The binder covered a surface of the DUF317 domain-containing protein from Actinomycetes, made of several strands and their neighboring loops, where acidic side chains lay among aromatic ones.

Target sequence: MERIVDLDAAAAEIERRYGEWAGAGLKVGATTWREEAAEWPQSLETERDRVRDPDSVGVSIVGAEGAEAEITLFRGGWADVGFFSERTGWEAVFECPAIRSPAQFGAVLDAVTTRAFGTGSAGSAATPTTRQ

Starting nanobody (VHH): QVKLQQSGGGLVQPGGSLRLSCAASESLSSFRRMGWYRQAPGNQRELVATIARSGSTFYADSVKGRFTISRDNAKNTVYLQMNNLEPGDTAVYYCNLLSGGFGPSMEEYWGQGTQVTVSS

Each chain is numbered sequentially, without an antibody numbering scheme. All structures and binding outcomes were computed, and none was measured.

The nanobody's three binding loops, CDR1 to CDR3, met the target around Glu70, Trp78, Asp80 and Phe94. Each variant was compared with its parent, the best design up to that point.

## Variant 1

Against the target, the Ser56→Asp/Phe102→Asp variant was predicted to perform far worse than the parent. In CDR2, Ser56 had hydrogen-bonded to the backbone of target Cys96. In CDR3, Phe102 had rested against target Glu68, Glu70, Gly82, Phe83, Phe84 and Phe94. The variant could not be placed reliably. Aspartate at 102 would replace a broad ring with negative charge beside glutamates, a plausible penalty, though either edit could have contributed.

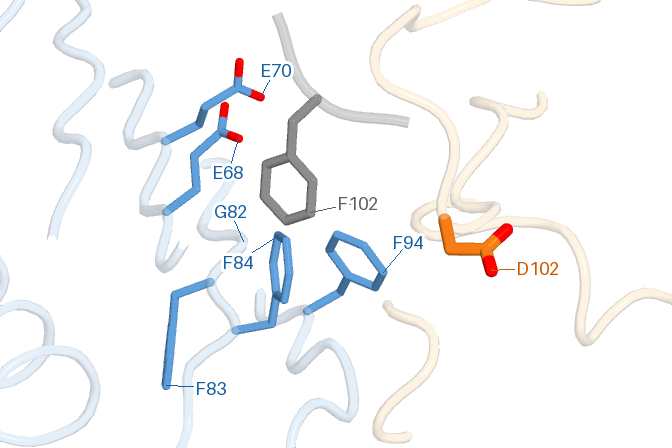
Phe102→Asp is laid onto the parent's pose near target Glu68, Glu70, Phe84 and Phe94, with the old side chain gray, the new one orange and target residues blue. These views use one predicted model apiece and draw its polar contacts as dashes; the text goes by what most predictions agree on, which may be fewer bonds.

## Variant 2

Arg32→Glu/Ser56→Gly gave a binder predicted to be far looser than the parent. Arg32, in CDR1, had formed salt bridges with target Glu70 and Asp80 and leaned on Phe94. No dependable pose emerged. Reversing that charge probably turned attraction into repulsion, while glycine removed the hydroxyl of binder Ser56.

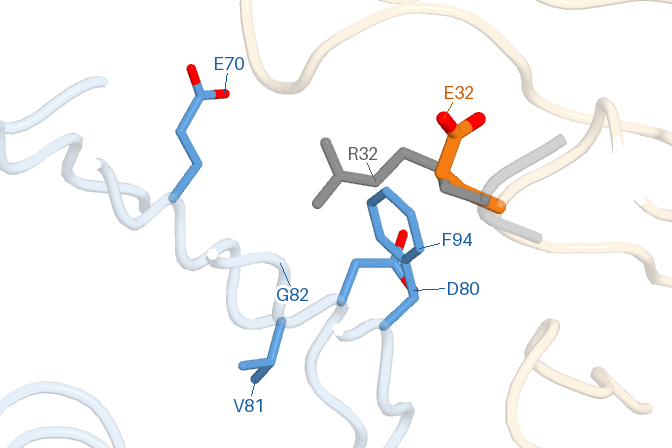
Arg32→Glu is shown with target Glu70, Asp80 and Phe94.

## Variant 3

Placed in the parent, Ala52→Ile/Met106→Ala seemed unfavorable to predicted binding. Ala52, in CDR2, had fitted against target Glu95 and Cys96, whereas Met106, in CDR3, only grazed target Glu70. The variant's position was uncertain, but branched isoleucine may have crowded a space suited to a methyl group.

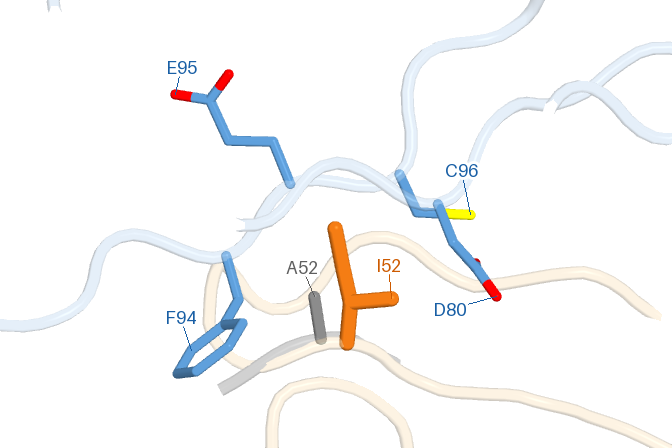
Ala52→Ile is shown with target Asp80, Phe94, Glu95 and Cys96.

## Variant 4

Versus the parent, Ala52→Phe/Met106→Gly was predicted to bind worse. The same positions changed, and again no pose was trustworthy. Crowding against target Glu95 and Cys96 remained plausible, although extra CDR3 flexibility from glycine could also have mattered.

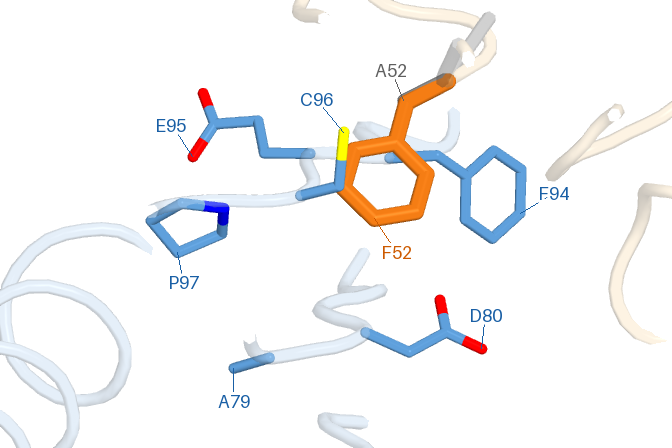
Ala52→Phe is laid onto the parent's pose near target Phe94, Glu95 and Cys96.

## Variant 5

The Ser54→Gln/Phe58→Leu variant performed far worse than the parent in the prediction. Both edits lay in CDR2. Ser54 had hydrogen-bonded to the backbone of target Phe94 through both its backbone and its side chain, and Phe58 had covered target Gly77, Trp78 and Ala98. No clear arrangement was found. Glutamine may have been too long for the serine's bond, and leucine lacked the flat ring.

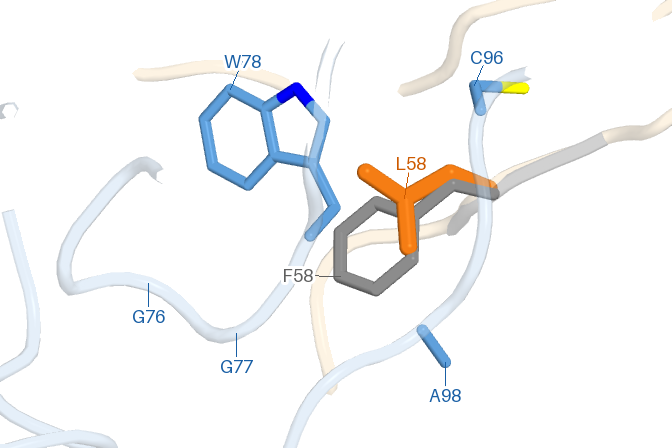
Phe58→Leu is laid onto the parent's pose near target Gly77, Trp78 and Ala98.

## Variant 6

With Arg53→Asp/Ser56→Arg, the modelled binder was far looser than the parent. In CDR2, Arg53 had lain against target Phe94, and Ser56 had bonded to the backbone of target Cys96. The complex was left unresolved. Aspartate would offer the ring little surface and add negative charge near an acidic face, while arginine would hardly mimic a short hydroxyl.

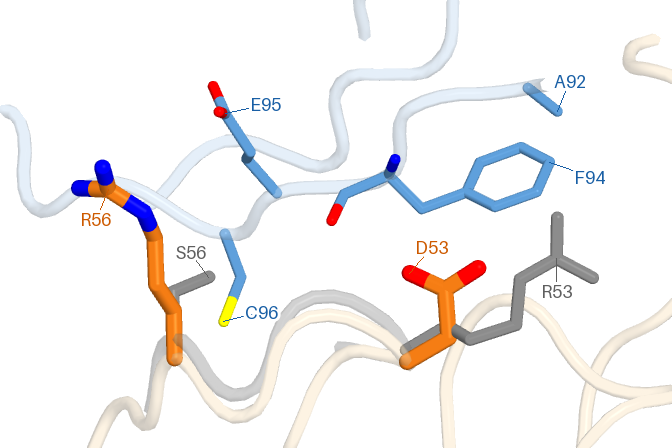
Arg53→Asp/Ser56→Arg is laid onto the parent's pose near target Phe94, Glu95 and Cys96.

## Variant 7

Ser56→Gly/Phe58→Leu appeared unfavorable to computed binding. It removed the hydroxyl directed at target Cys96 and the ring beside target Trp78, and no reliable pose remained. Each edit had appeared in an earlier losing pair, but neither had been tried alone, so their costs could not be separated.

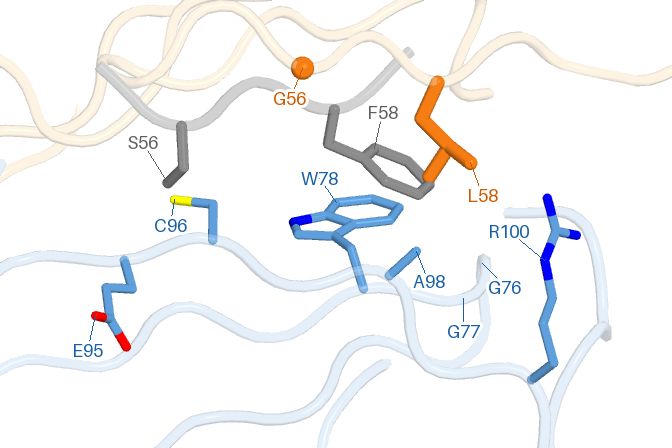
Ser56→Gly/Phe58→Leu is shown with target Gly77, Trp78, Cys96 and Ala98.

## Variant 8

Compared with the parent, Ser30→Gly/Thr57→Ile was predicted to bind far better. Position 30, in CDR1, made no lasting target contact before or after, and position 57, in CDR2, only brushed target Cys96 in both designs. The gains lay elsewhere: binder Arg33 settled against target Trp78 and its existing salt-bridge partner Asp80, and binder Thr50 met Trp78. The edits may have adjusted the loops, but their own contacts did not explain the improvement. This variant became the parent.

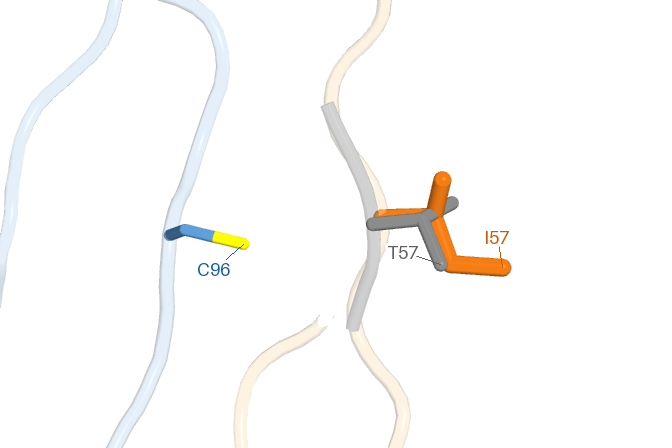
Thr57→Ile is shown with target Cys96.

## Variant 9

Against the target, Arg53→Gln/Phe102→Ile was expected to perform far worse than the new parent. Arg53 had contacted target Phe94, and Phe102 had filled its broad site, which now included target Ala92. The variant found no convincing placement. Isoleucine kept position 102 hydrophobic, so ring size and shape may have mattered, although losing Arg53 could also explain the drop.

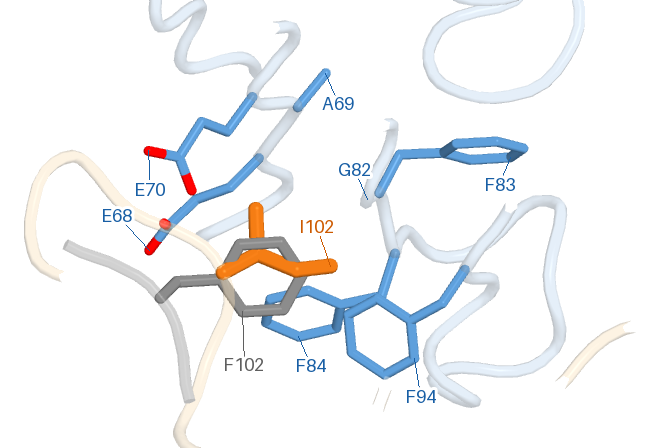
Phe102→Ile is shown with target Glu68, Glu70, Phe83, Phe84 and Phe94.

## Variant 10

Ala52→Phe/Arg53→Leu produced a far looser predicted binder than the parent. These adjacent residues had followed the target from Phe94 to Cys96, and the variant's contacts could not be established. Bulk at 52 was again suspect, and leucine removed a long, positive side chain from beside the target's ring.

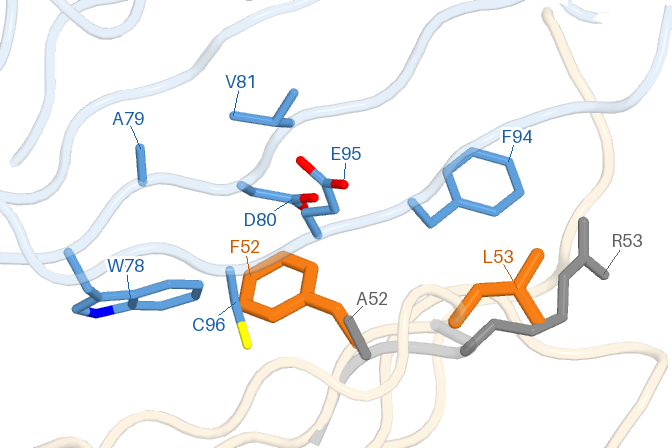
Ala52→Phe/Arg53→Leu is laid onto the parent's pose near target Asp80, Phe94, Glu95 and Cys96.

## Variant 11

In the parent, Arg32→Leu/Gly100→Leu seemed strongly unfavorable to modelled binding. Gly100, in CDR3, had made no consistent target contact, whereas Arg32 had bridged target Glu70 and Asp80. The pose became uncertain. Leucine could not form those salt bridges, and added bulk at 100 may have compounded the loss.

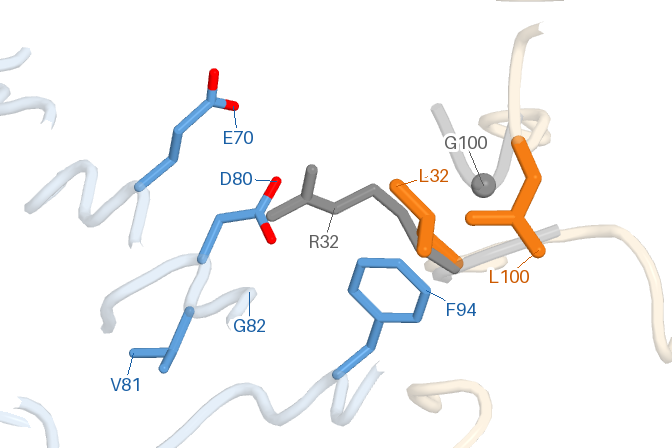
Arg32→Leu/Gly100→Leu is laid onto the parent's pose near target Glu70, Asp80 and Phe94.

## Variant 12

Versus the parent, Gly100→Ser/Met106→Arg was predicted to bind better. Serine reached target Phe94, which glycine had not steadily contacted, and arginine turned a glancing contact with target Glu70 into a salt bridge. Positive charge plausibly suited this acidic patch, but neither edit could be credited alone. Both were carried forward in the new parent.

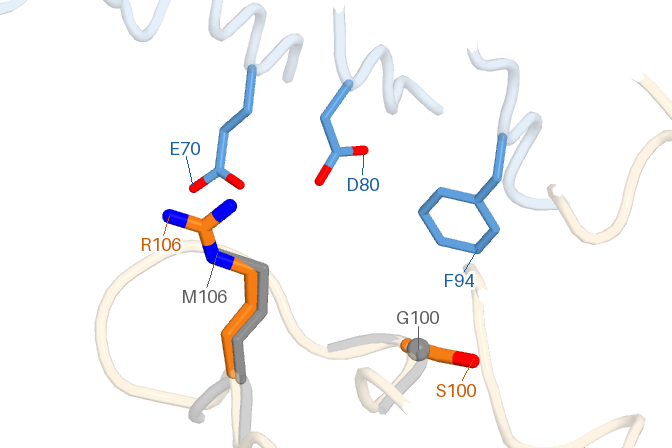
Gly100→Ser/Met106→Arg is shown with target Glu70, Asp80 and Phe94.

## Variant 13

The Thr50→Val/Ala52→Tyr variant performed worse than the parent in the prediction. Thr50, in CDR2, had rested on target Trp78 and Cys96, while valine only skimmed Trp78. Tyrosine kept alanine's contacts, reached target Phe94 and Asp80, and hydrogen-bonded to the latter. Binder Gln44 also met target Ala37. However, binder Ser54 lost its backbone-to-backbone bond with Phe94, and Ser56 lost its bond to Cys96. The large ring may have pried CDR2 away, costing more than its new contacts supplied.

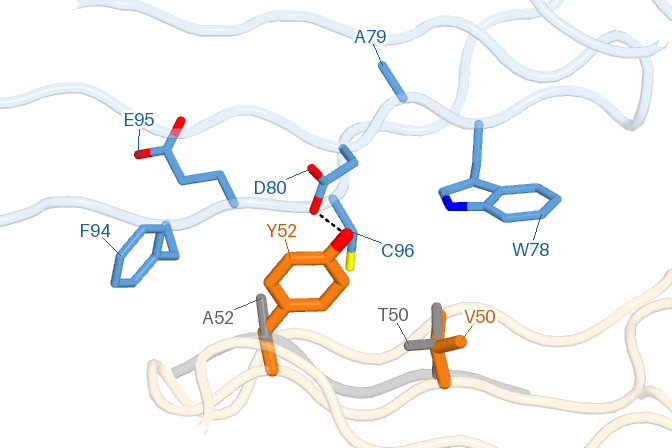
Thr50→Val/Ala52→Tyr is shown with target Trp78, Asp80, Phe94 and Cys96.

## Variant 14

Arg32→Gly/Gly103→Ser yielded a binder computed to be far looser than the parent. Arg32's salt bridges and Phe94 contact disappeared, as did the hydrogen bond from the backbone of CDR3's Gly103 to target Glu70. The nanobody shifted, with its Arg33 and Thr50 leaving target Trp78 and Thr50 also leaving Cys96. The original residues probably helped hold the whole binder in register.

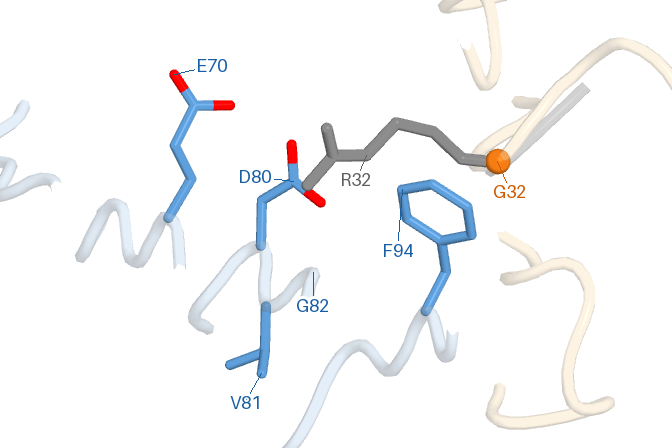
Arg32→Gly is shown with target Glu70, Asp80 and Phe94.

## Variant 15

Ser100→Gly/Arg106→Ala seemed about inconsequential for predicted binding, and the parent was kept. Glycine retained only a faint contact with target Phe94, and alanine lost the salt bridge to target Glu70. Those contacts thus appeared dispensable, which cast doubt on them as the explanation for the gain in variant 12.

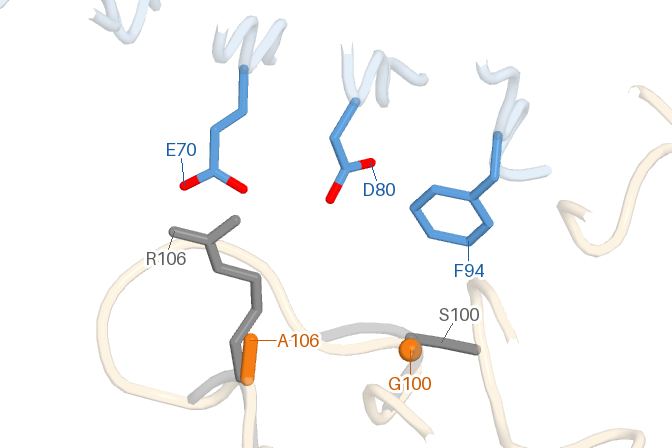
Ser100→Gly/Arg106→Ala is shown with target Glu70, Asp80 and Phe94.

## Variant 16

Relative to the parent, Ile51→Pro/Ser100→Pro was predicted to bind far worse. Ile51, in CDR2, had lightly touched target Cys96, and Ser100 had met target Phe94. No credible pose was obtained. Proline restricts the backbone and removes its amide hydrogen, so distorted loops seemed a likelier cause than the loss of these modest contacts.

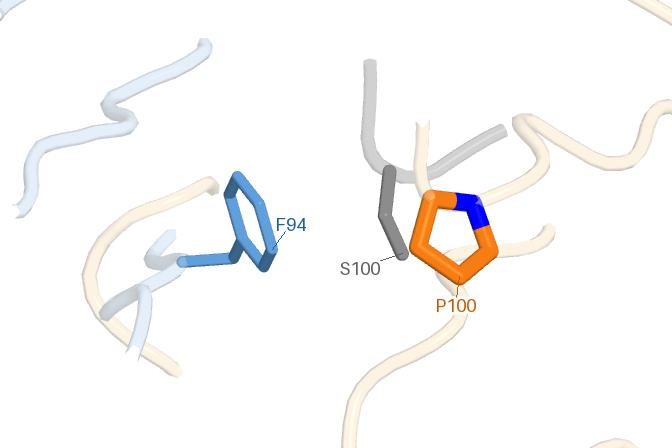
Ser100→Pro is laid onto the parent's pose near target Phe94.

## The overall best design

Variant 12 was the best design, carrying Ser30→Gly/Thr57→Ile/Gly100→Ser/Met106→Arg. It was predicted to bind far better than the starting nanobody, and its interface was modelled with confidence.

Final sequence: QVKLQQSGGGLVQPGGSLRLSCAASESLSGFRRMGWYRQAPGNQRELVATIARSGSIFYADSVKGRFTISRDNAKNTVYLQMNNLEPGDTAVYYCNLLSSGFGPSREEYWGQGTQVTVSS

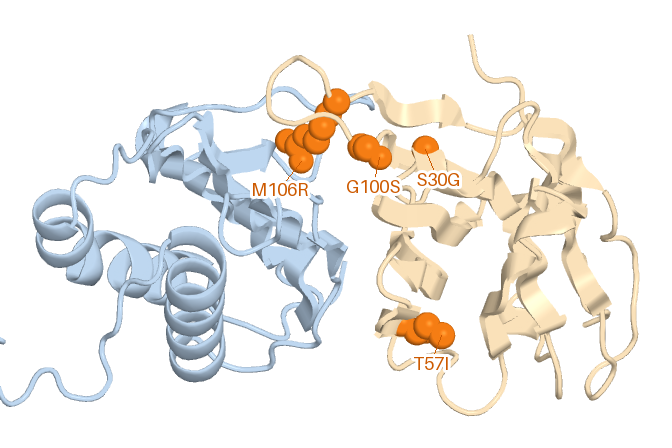
The whole final complex shows the target in pale blue, the binder in pale orange and side chains differing from the start as orange spheres.

Because edits came in pairs, preferences at single positions remained inferences. The predictions favored positive charge facing target Glu70 and Asp80, supplied chiefly by binder Arg32, with Arg33 also pairing with Asp80. They favored aromatic rings at binder 102, beside target Phe84 and Phe94, and at binder 58, beside target Trp78. Along target Phe94 to Cys96, they favored a small alanine at binder 52, a long arginine at 53, and hydrogen-bonding serines at 54 and 56.

The largest predicted gain came with binder Gly30 and Ile57 together, while Thr50 and Gly103 were best left in place. Position 106 tolerated arginine or alanine, and position 100 serine or glycine. The predictions argued against removing Arg32, placing acids near the target's carboxylates, enlarging position 52, replacing either ring, or introducing the prolines at 51 and 100.